Designing an antibody Fv against the transcription antiterminator LicT

Target sequence: MQIKKVLNNNVVVVETADQKEMIVMGRGIAFQKKTGDFIQEELIEKTFILETAALSEKLKELLSDIPLAHLRVADDIVQYAQEKLETDLKENIYLTLTDHVNFAISRYKKGFI

Starting heavy and light variable domains: VH: QVQLVQSGAEVKKPGSSVKVSCKASGGSINDFGVSWVRQAPGQGLEWMGWIILIAGLINYAQKFQGRVIITADESSNTAYMELNSLKSEDTAVYYCAKSKLTRLGGITEISGHPLDIWGQGTMVTVSS VL: DIVLTQTPLSLPVSLGDQASISCRSSQSLELPFGPPSLHWYLQKPGQSPKLLIYKVSKRASGVPDRFSGSGSGTDFTLKISRVEAEDLGVYFCSQSRLFLPITFGAGTKLELK

Computed backbone of the complex, before any changes:
Amino acid sequence: MQIKKVLNNNVVVVETADQKEMIVMGRGIAFQKKTGDFIQEELIEKTFILETAALSEKLKELLSDIPLAHLRVADDIVQYAQEKLETDLKENIYLTLTDHVNFAISRYKKGFI
Amino acid sequence: QVQLVQSGAEVKKPGSSVKVSCKASGGSINDFGVSWVRQAPGQGLEWMGWIILIAGLINYAQKFQGRVIITADESSNTAYMELNSLKSEDTAVYYCAKSKLTRLGGITEISGHPLDIWGQGTMVTVSS
Amino acid sequence: DIVLTQTPLSLPVSLGDQASISCRSSQSLELPFGPPSLHWYLQKPGQSPKLLIYKVSKRASGVPDRFSGSGSGTDFTLKISRVEAEDLGVYFCSQSRLFLPITFGAGTKLELK
């Protein structure tokens, strides 16, 4: 898999053989890497495929700015909710919940209540 | 509820090929990953490869690279595993099994999910 | 490939006993975004494997709460609080990191004394 864009040290955009865009996540996956380089596949934890360019751009923006620890908390909450509801979540809930969790943690660390 | 139904048992001669089918019902094969796992008599489980059709991704175990071909056909909702140049040590039960893909409102998440639904298995016997 | 070593290979029990099965990985299974992709399967005689526990500690649908999983790093454990007759069979641990070969432990046969 070849890097199309580096979002941060842990997140890159790649294109598959079918010319589908994927967002690929793993710790240090982009370390000393740039566009056109190949990723180390053993570092990959998660991959996302997006149906629309609008969703893709929104997810890329969110993932570029989020600290890894906040993303981990948000992912845990989404996975827990899916398990308890026993159904796939709908309507970009991953994006909305992740953004809200990141905002709330950032306000807490700054002493806002 | 997804179910996986495999093709029937086969007896093959050394040097021939076998193609095992795995038909999904209760869900589209495009909505999950399919792995192939074999078990020789009295032995443990050995992963052969997987296909994630929606992503256009296929991954083979190094041991089977060059002998195994994994495909899927969305229109028939069926995955296939073809093993070429059969030897007696290829005598085993061959399983297909699915892994979940998480669908999140236009986002498909692919990660190291378990094999949550298995087919009934297909016995392949390779003998002279 | 990641090697998984199960102990014991044979575990004779009486019905009602507590049972404990260990799975040790040749390398750490820790992931930055979620729990390790370490799973447990039960195979009864003449049947396909069935998922019991996934991502270390999560019970699959329909699995009784007498089954529990725990662990981190390289060391993982499956426990059965009170063994019932339907629990007899071979237990496999497995890891399934997305782009690495999926591997299985050799299995632990849970059988009556």

The site on LicT combined a strand, around Lys46 to Leu50, with nearby helices and loops. Heavy CDR-H3 paired with that strand through backbone hydrogen bonds, while heavy Leu104 and Ile107 met hydrophobic side chains. Light CDR-L1 lay by target Arg27, Glu45 and Arg72, and CDR-L3 by target Met1 and Glu41 to Ile44. Antibody residues are numbered sequentially along each chain. All structures and outcomes here were computed, and no affinity was measured. Each step was made on, and compared with, the best design so far, called the incumbent.

The first step, light F99V, was predicted to bind much more weakly. Light Phe99, in CDR-L3, had rested against target Met1, Glu41 and Ile44. With the smaller, beta-branched valine, no reliable bound arrangement emerged, so there were no new contacts to explain the loss. The starting design remained the incumbent.

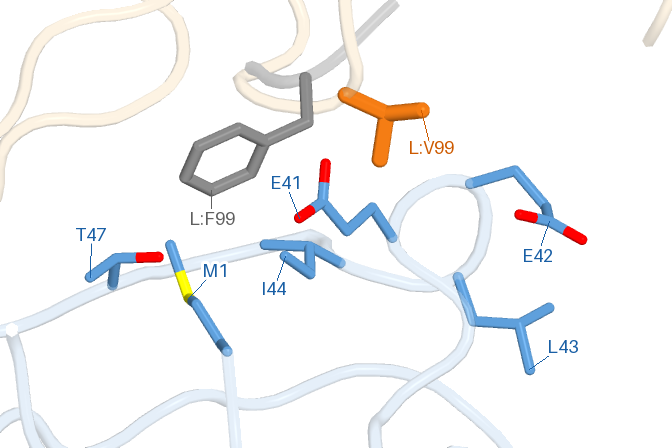
Light F99V near target Met1, Glu41 and Ile44, with the old side chain in gray, the new one in orange and target residues in blue. Only one of the repeated predictions is pictured each time, with dashes for its possible hydrogen bonds; the text counts only contacts that most of the models share.

Heavy R103K and light K58N, made together, left predicted affinity about the same. Heavy Arg103 in CDR-H3 had formed a salt bridge with target Glu51; the lysine instead lay against target Asp88 and made a backbone hydrogen bond with Leu89. In CDR-L2, the neutral asparagine gave up the salt bridge from light Lys58 to target Glu83. Heavy Glu109 meanwhile gained a hydrogen bond to target Gln79. The two bridges seemed dispensable, or else were compensated, and neither mutation was kept.

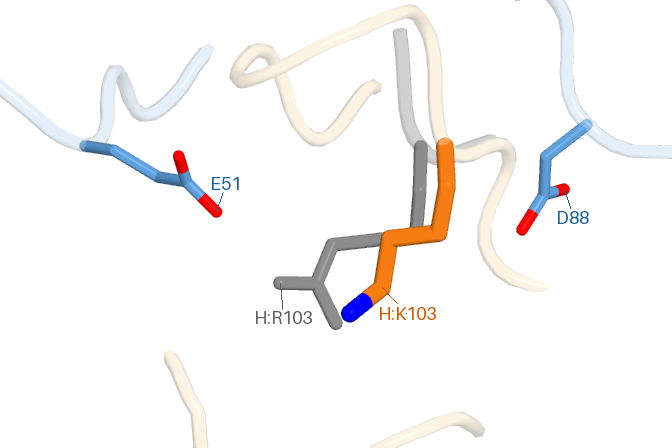
Heavy R103K beside target Glu51 and Asp88.

Combining heavy A55H with heavy I107Y was expected to reduce affinity sharply. Heavy Ala55 in CDR-H2 had only grazed target Ile49, and the histidine packed against it. Heavy Ile107 in CDR-H3 had sat among target Phe48, Leu50 and Leu95; tyrosine kept the first two but met Leu59 in place of Leu95. A large ring with a polar hydroxyl may have fitted this hydrophobic patch poorly, although the histidine could equally have been responsible. Both were discarded.

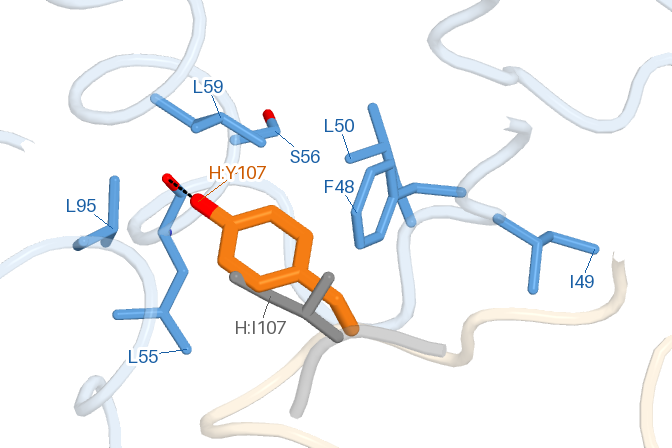
Heavy I107Y among target Phe48, Leu50, Leu59 and Leu95.

With heavy G106K, the modelled interaction was essentially unchanged. The backbone hydrogen bond between this CDR-H3 position and target Glu51 survived, and the lysine added packing against target Glu51, Leu55 and Glu91, along with a backbone hydrogen bond to Glu91. There was evidently room for a long side chain, but the added contacts brought no predicted benefit, and glycine stayed.

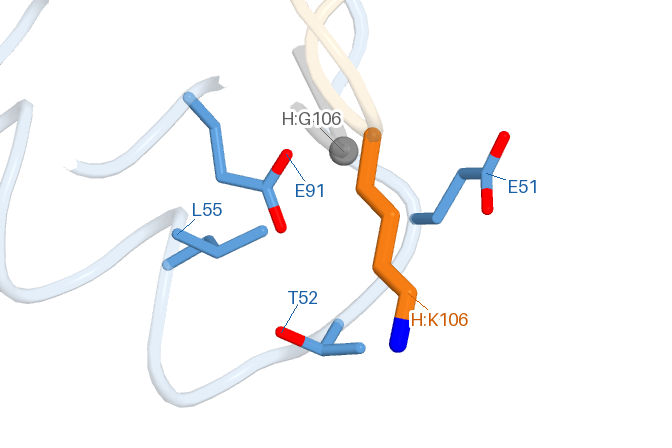
Heavy G106K with target Glu51, Leu55 and Glu91.

The pair light F33M and light L98K was predicted to weaken binding greatly. Light Phe33 in CDR-L1 had nestled against target Met25, Gly26, Glu45, Leu68 and Leu71, whereas light Leu98 in CDR-L3 had only brushed target Ile44, Glu45 and Thr47. The variant could not be placed on the target with confidence. Exchanging a rigid, well-surrounded ring for flexible methionine was a plausible cause, but the new charge at light 98 was not tested separately. The incumbent stood.

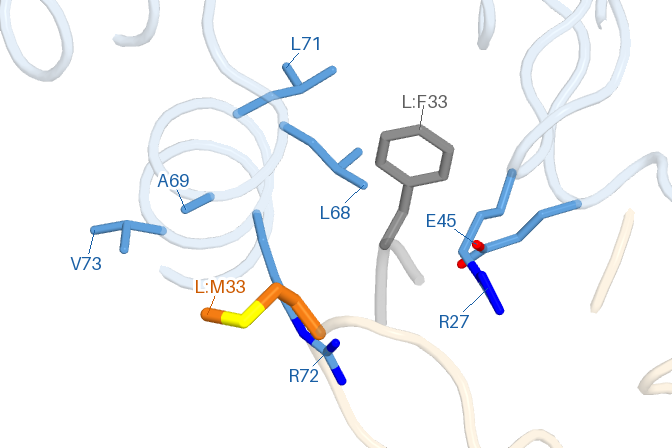
Light F33M, laid onto the earlier design's pose, near target Glu45, Leu68, Leu71 and Arg72.

The next variant, light P32E, was predicted to bind more tightly. Light Pro32 in CDR-L1 had packed against target Arg27 and Glu45, with a backbone hydrogen bond to Arg72. Glutamate formed salt bridges with both arginines, touched target Leu68 and made a backbone hydrogen bond to Glu45. The neighboring light Phe33 also gained contact with target Arg72 and Asp75, while hydrogen bonds from light Gly34 to target Glu45 and from light Tyr54 to target Glu83 disappeared. Placing a carboxylate by two positive side chains probably outweighed those losses. This design became the incumbent.

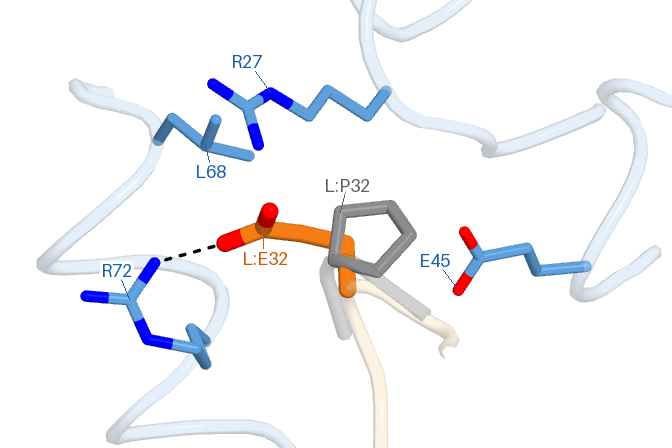
Light P32E with target Arg27, Glu45, Leu68 and Arg72.

Light L100R made no appreciable difference to predicted affinity. Like the leucine it replaced in CDR-L3, the arginine lay against target Glu42, and it added a hydrogen bond to that residue's backbone. No salt bridge formed despite the opposite charges, which may explain the lack of gain. Leucine was retained.

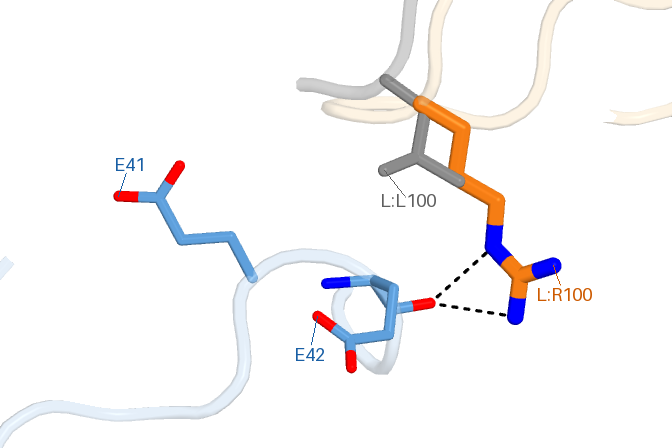
Light L100R beside target Glu41 and Glu42.

After heavy T108I, predicted affinity again held level. This CDR-H3 residue bonded to target Ile49 backbone to backbone, which isoleucine did just as threonine had. Nearby, heavy Leu104 traded contact with target Leu89 for Val78. The hydroxyl of heavy Thr108 thus appeared unnecessary, but a more hydrophobic side chain offered nothing, and the mutation was dropped.

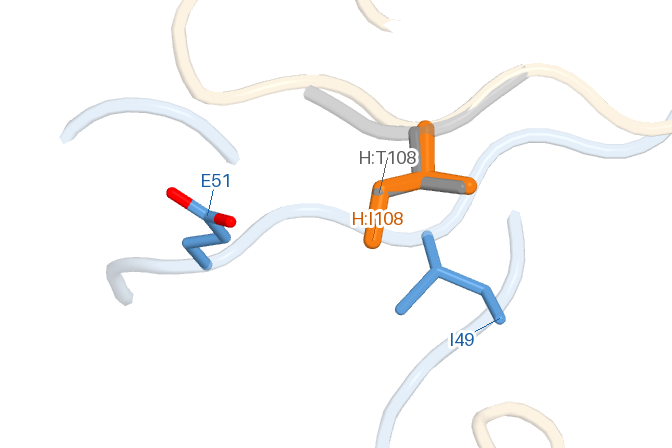
Heavy T108I near target Ile49 and Glu51.

Heavy L104F together with heavy S111Q, both in CDR-H3, was expected to enhance affinity. In the incumbent, heavy Leu104 had contacted target Gln82, Leu89 and Tyr94; phenylalanine kept these and also reached Val78 and Ile93. Heavy Ser111 had scarcely reached target Glu45 and Lys46, whereas the longer glutamine packed against Lys46 and hydrogen-bonded to Gln79. Heavy Ile110 lost its packing with target Ile49. Fuller coverage of a hydrophobic patch and the new polar contact could each have helped, and their shares were not separated. Both were carried forward, with light P32E, in the new incumbent.

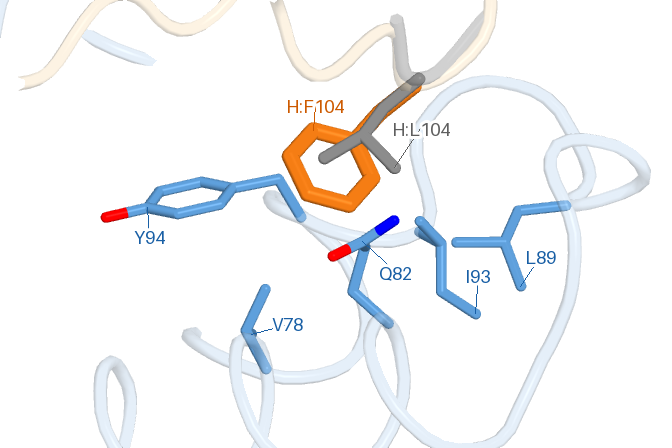
Heavy L104F among target Val78, Gln82, Leu89, Ile93 and Tyr94.

For light F99G, the modelled interaction was about as strong as before. Light Phe99 had by now been lying against target Met1, Ile44 and Thr47. Glycine made only glancing contact with target Glu41 and Ile44, but light Leu98 now packed against Ile44. The ring was therefore not essential in this design, and lost bulk alone seemed a poor explanation for the earlier valine result. Beta-branching or the different background might have mattered; the contacts did not settle it. Phenylalanine stayed.

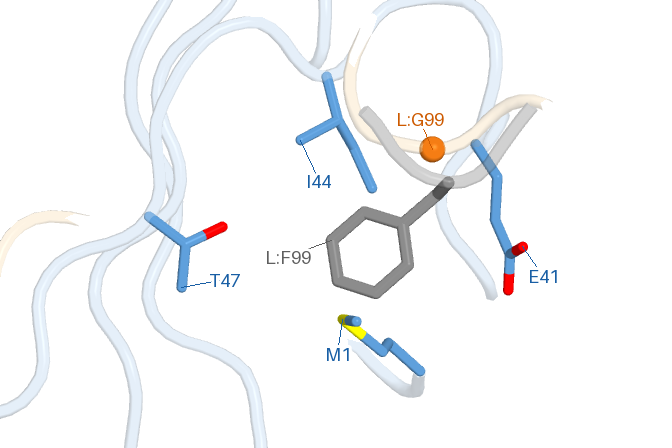
Light F99G near target Met1, Glu41, Ile44 and Thr47.

Heavy R103K, this time alone, had no evident effect on predicted affinity. Neither the incumbent's arginine nor the lysine held a persistent contact with the target, although heavy Ile110 regained its packing against target Ile49. This supported the view that heavy Arg103 contributed little directly, and the incumbent was unchanged.

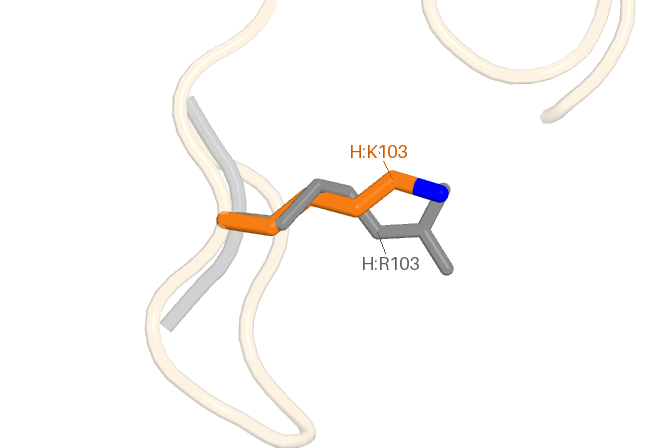
Heavy R103K, with no target residue close enough to be drawn.

The combination of light F99G and light L100R was predicted to bind about as tightly as the incumbent. Glycine again gave up the ring's packing, and arginine lay against target Glu42 as leucine had. Light Leu98 picked up target Ile44 and Glu45, while light Arg97 lost its hydrogen bond to the backbone of target Glu42. CDR-L3 appeared to redistribute its contacts with little net effect, and the pair was not adopted.

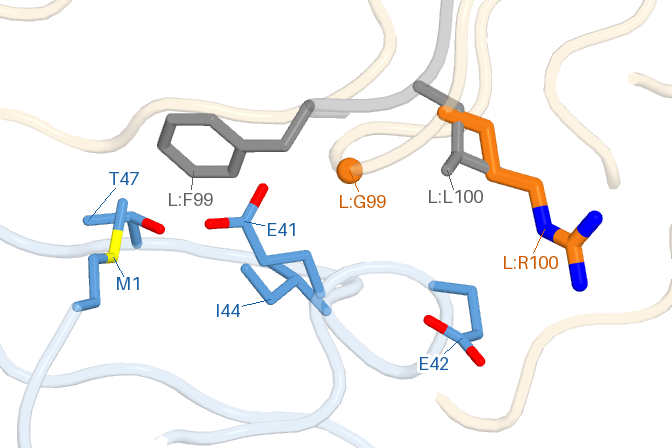
Light F99G and L100R by target Met1, Glu41, Glu42, Ile44 and Thr47.

Heavy T108N neither raised nor lowered predicted affinity noticeably. Asparagine preserved the backbone pairing with target Ile49, packed against that residue and added a side-chain hydrogen bond to its backbone. The salt bridge between heavy Arg103 and target Glu51 also returned. Since threonine, isoleucine and asparagine had all fared alike, the backbone probably did the useful work here. Threonine remained.

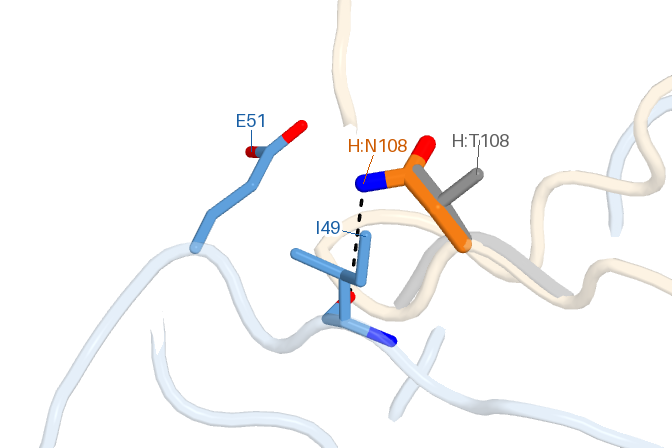
Heavy T108N beside target Ile49 and Glu51.

Light L100R, tried alone on this incumbent, left the modelled interaction much as it was. Arginine again kept the leucine's contact with target Glu42 and hydrogen-bonded to its backbone, and light Leu98 gained contact with target Ile44. The extra bond may only have repaid the cost of taking a charged group partly out of water. The mutation was not kept.

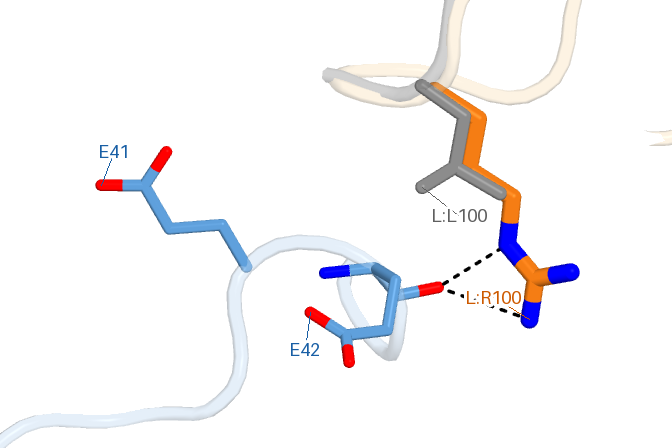
Light L100R next to target Glu41 and Glu42.

The best design overall carried light P32E, heavy L104F and heavy S111Q. It was predicted to bind much more tightly than the starting Fv, with a confidently modelled interface.

Final design: VH: QVQLVQSGAEVKKPGSSVKVSCKASGGSINDFGVSWVRQAPGQGLEWMGWIILIAGLINYAQKFQGRVIITADESSNTAYMELNSLKSEDTAVYYCAKSKLTRFGGITEIQGHPLDIWGQGTMVTVSS VL: DIVLTQTPLSLPVSLGDQASISCRSSQSLELEFGPPSLHWYLQKPGQSPKLLIYKVSKRASGVPDRFSGSGSGTDFTLKISRVEAEDLGVYFCSQSRLFLPITFGAGTKLELK

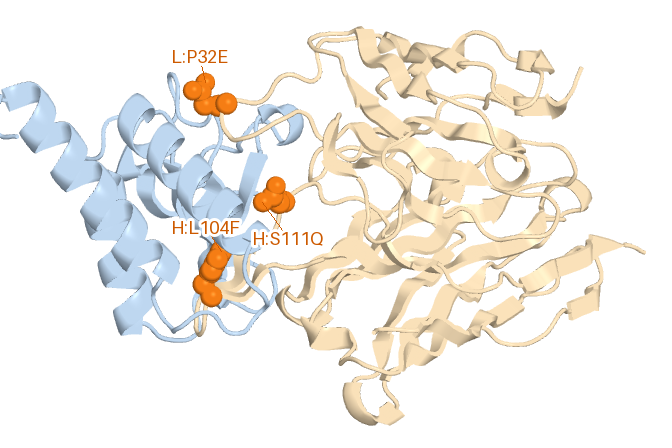
The final complex, with the target in pale blue, the binder in pale orange and the side chains that differ from the start as orange spheres.

For this site on LicT, the predictions favored a CDR-H3 that paired its backbone, at heavy 106, 108 and 110, with target Glu51, Ile49 and Thr47, flanked by hydrophobic anchors. These were isoleucine at heavy 107, against target Phe48, Leu50 and Leu95, and phenylalanine at heavy 104, against target Val78, Leu89, Ile93 and Tyr94. The latter was favored in company with glutamine at heavy 111, which reached target Gln79. On the light chain, the clearest preference was for an acidic residue at 32, bridging target Arg27 and Arg72, beside phenylalanine at 33, against target Met25, Leu68 and Leu71.

The predictions disfavored valine at light 99, at least in the starting design, and the pairs heavy A55H with I107Y and light F33M with L98K. They offered no reward for adding positive charge at heavy 106 or light 100, or for the substitutions tried at heavy 103 and 108, even when these added contacts.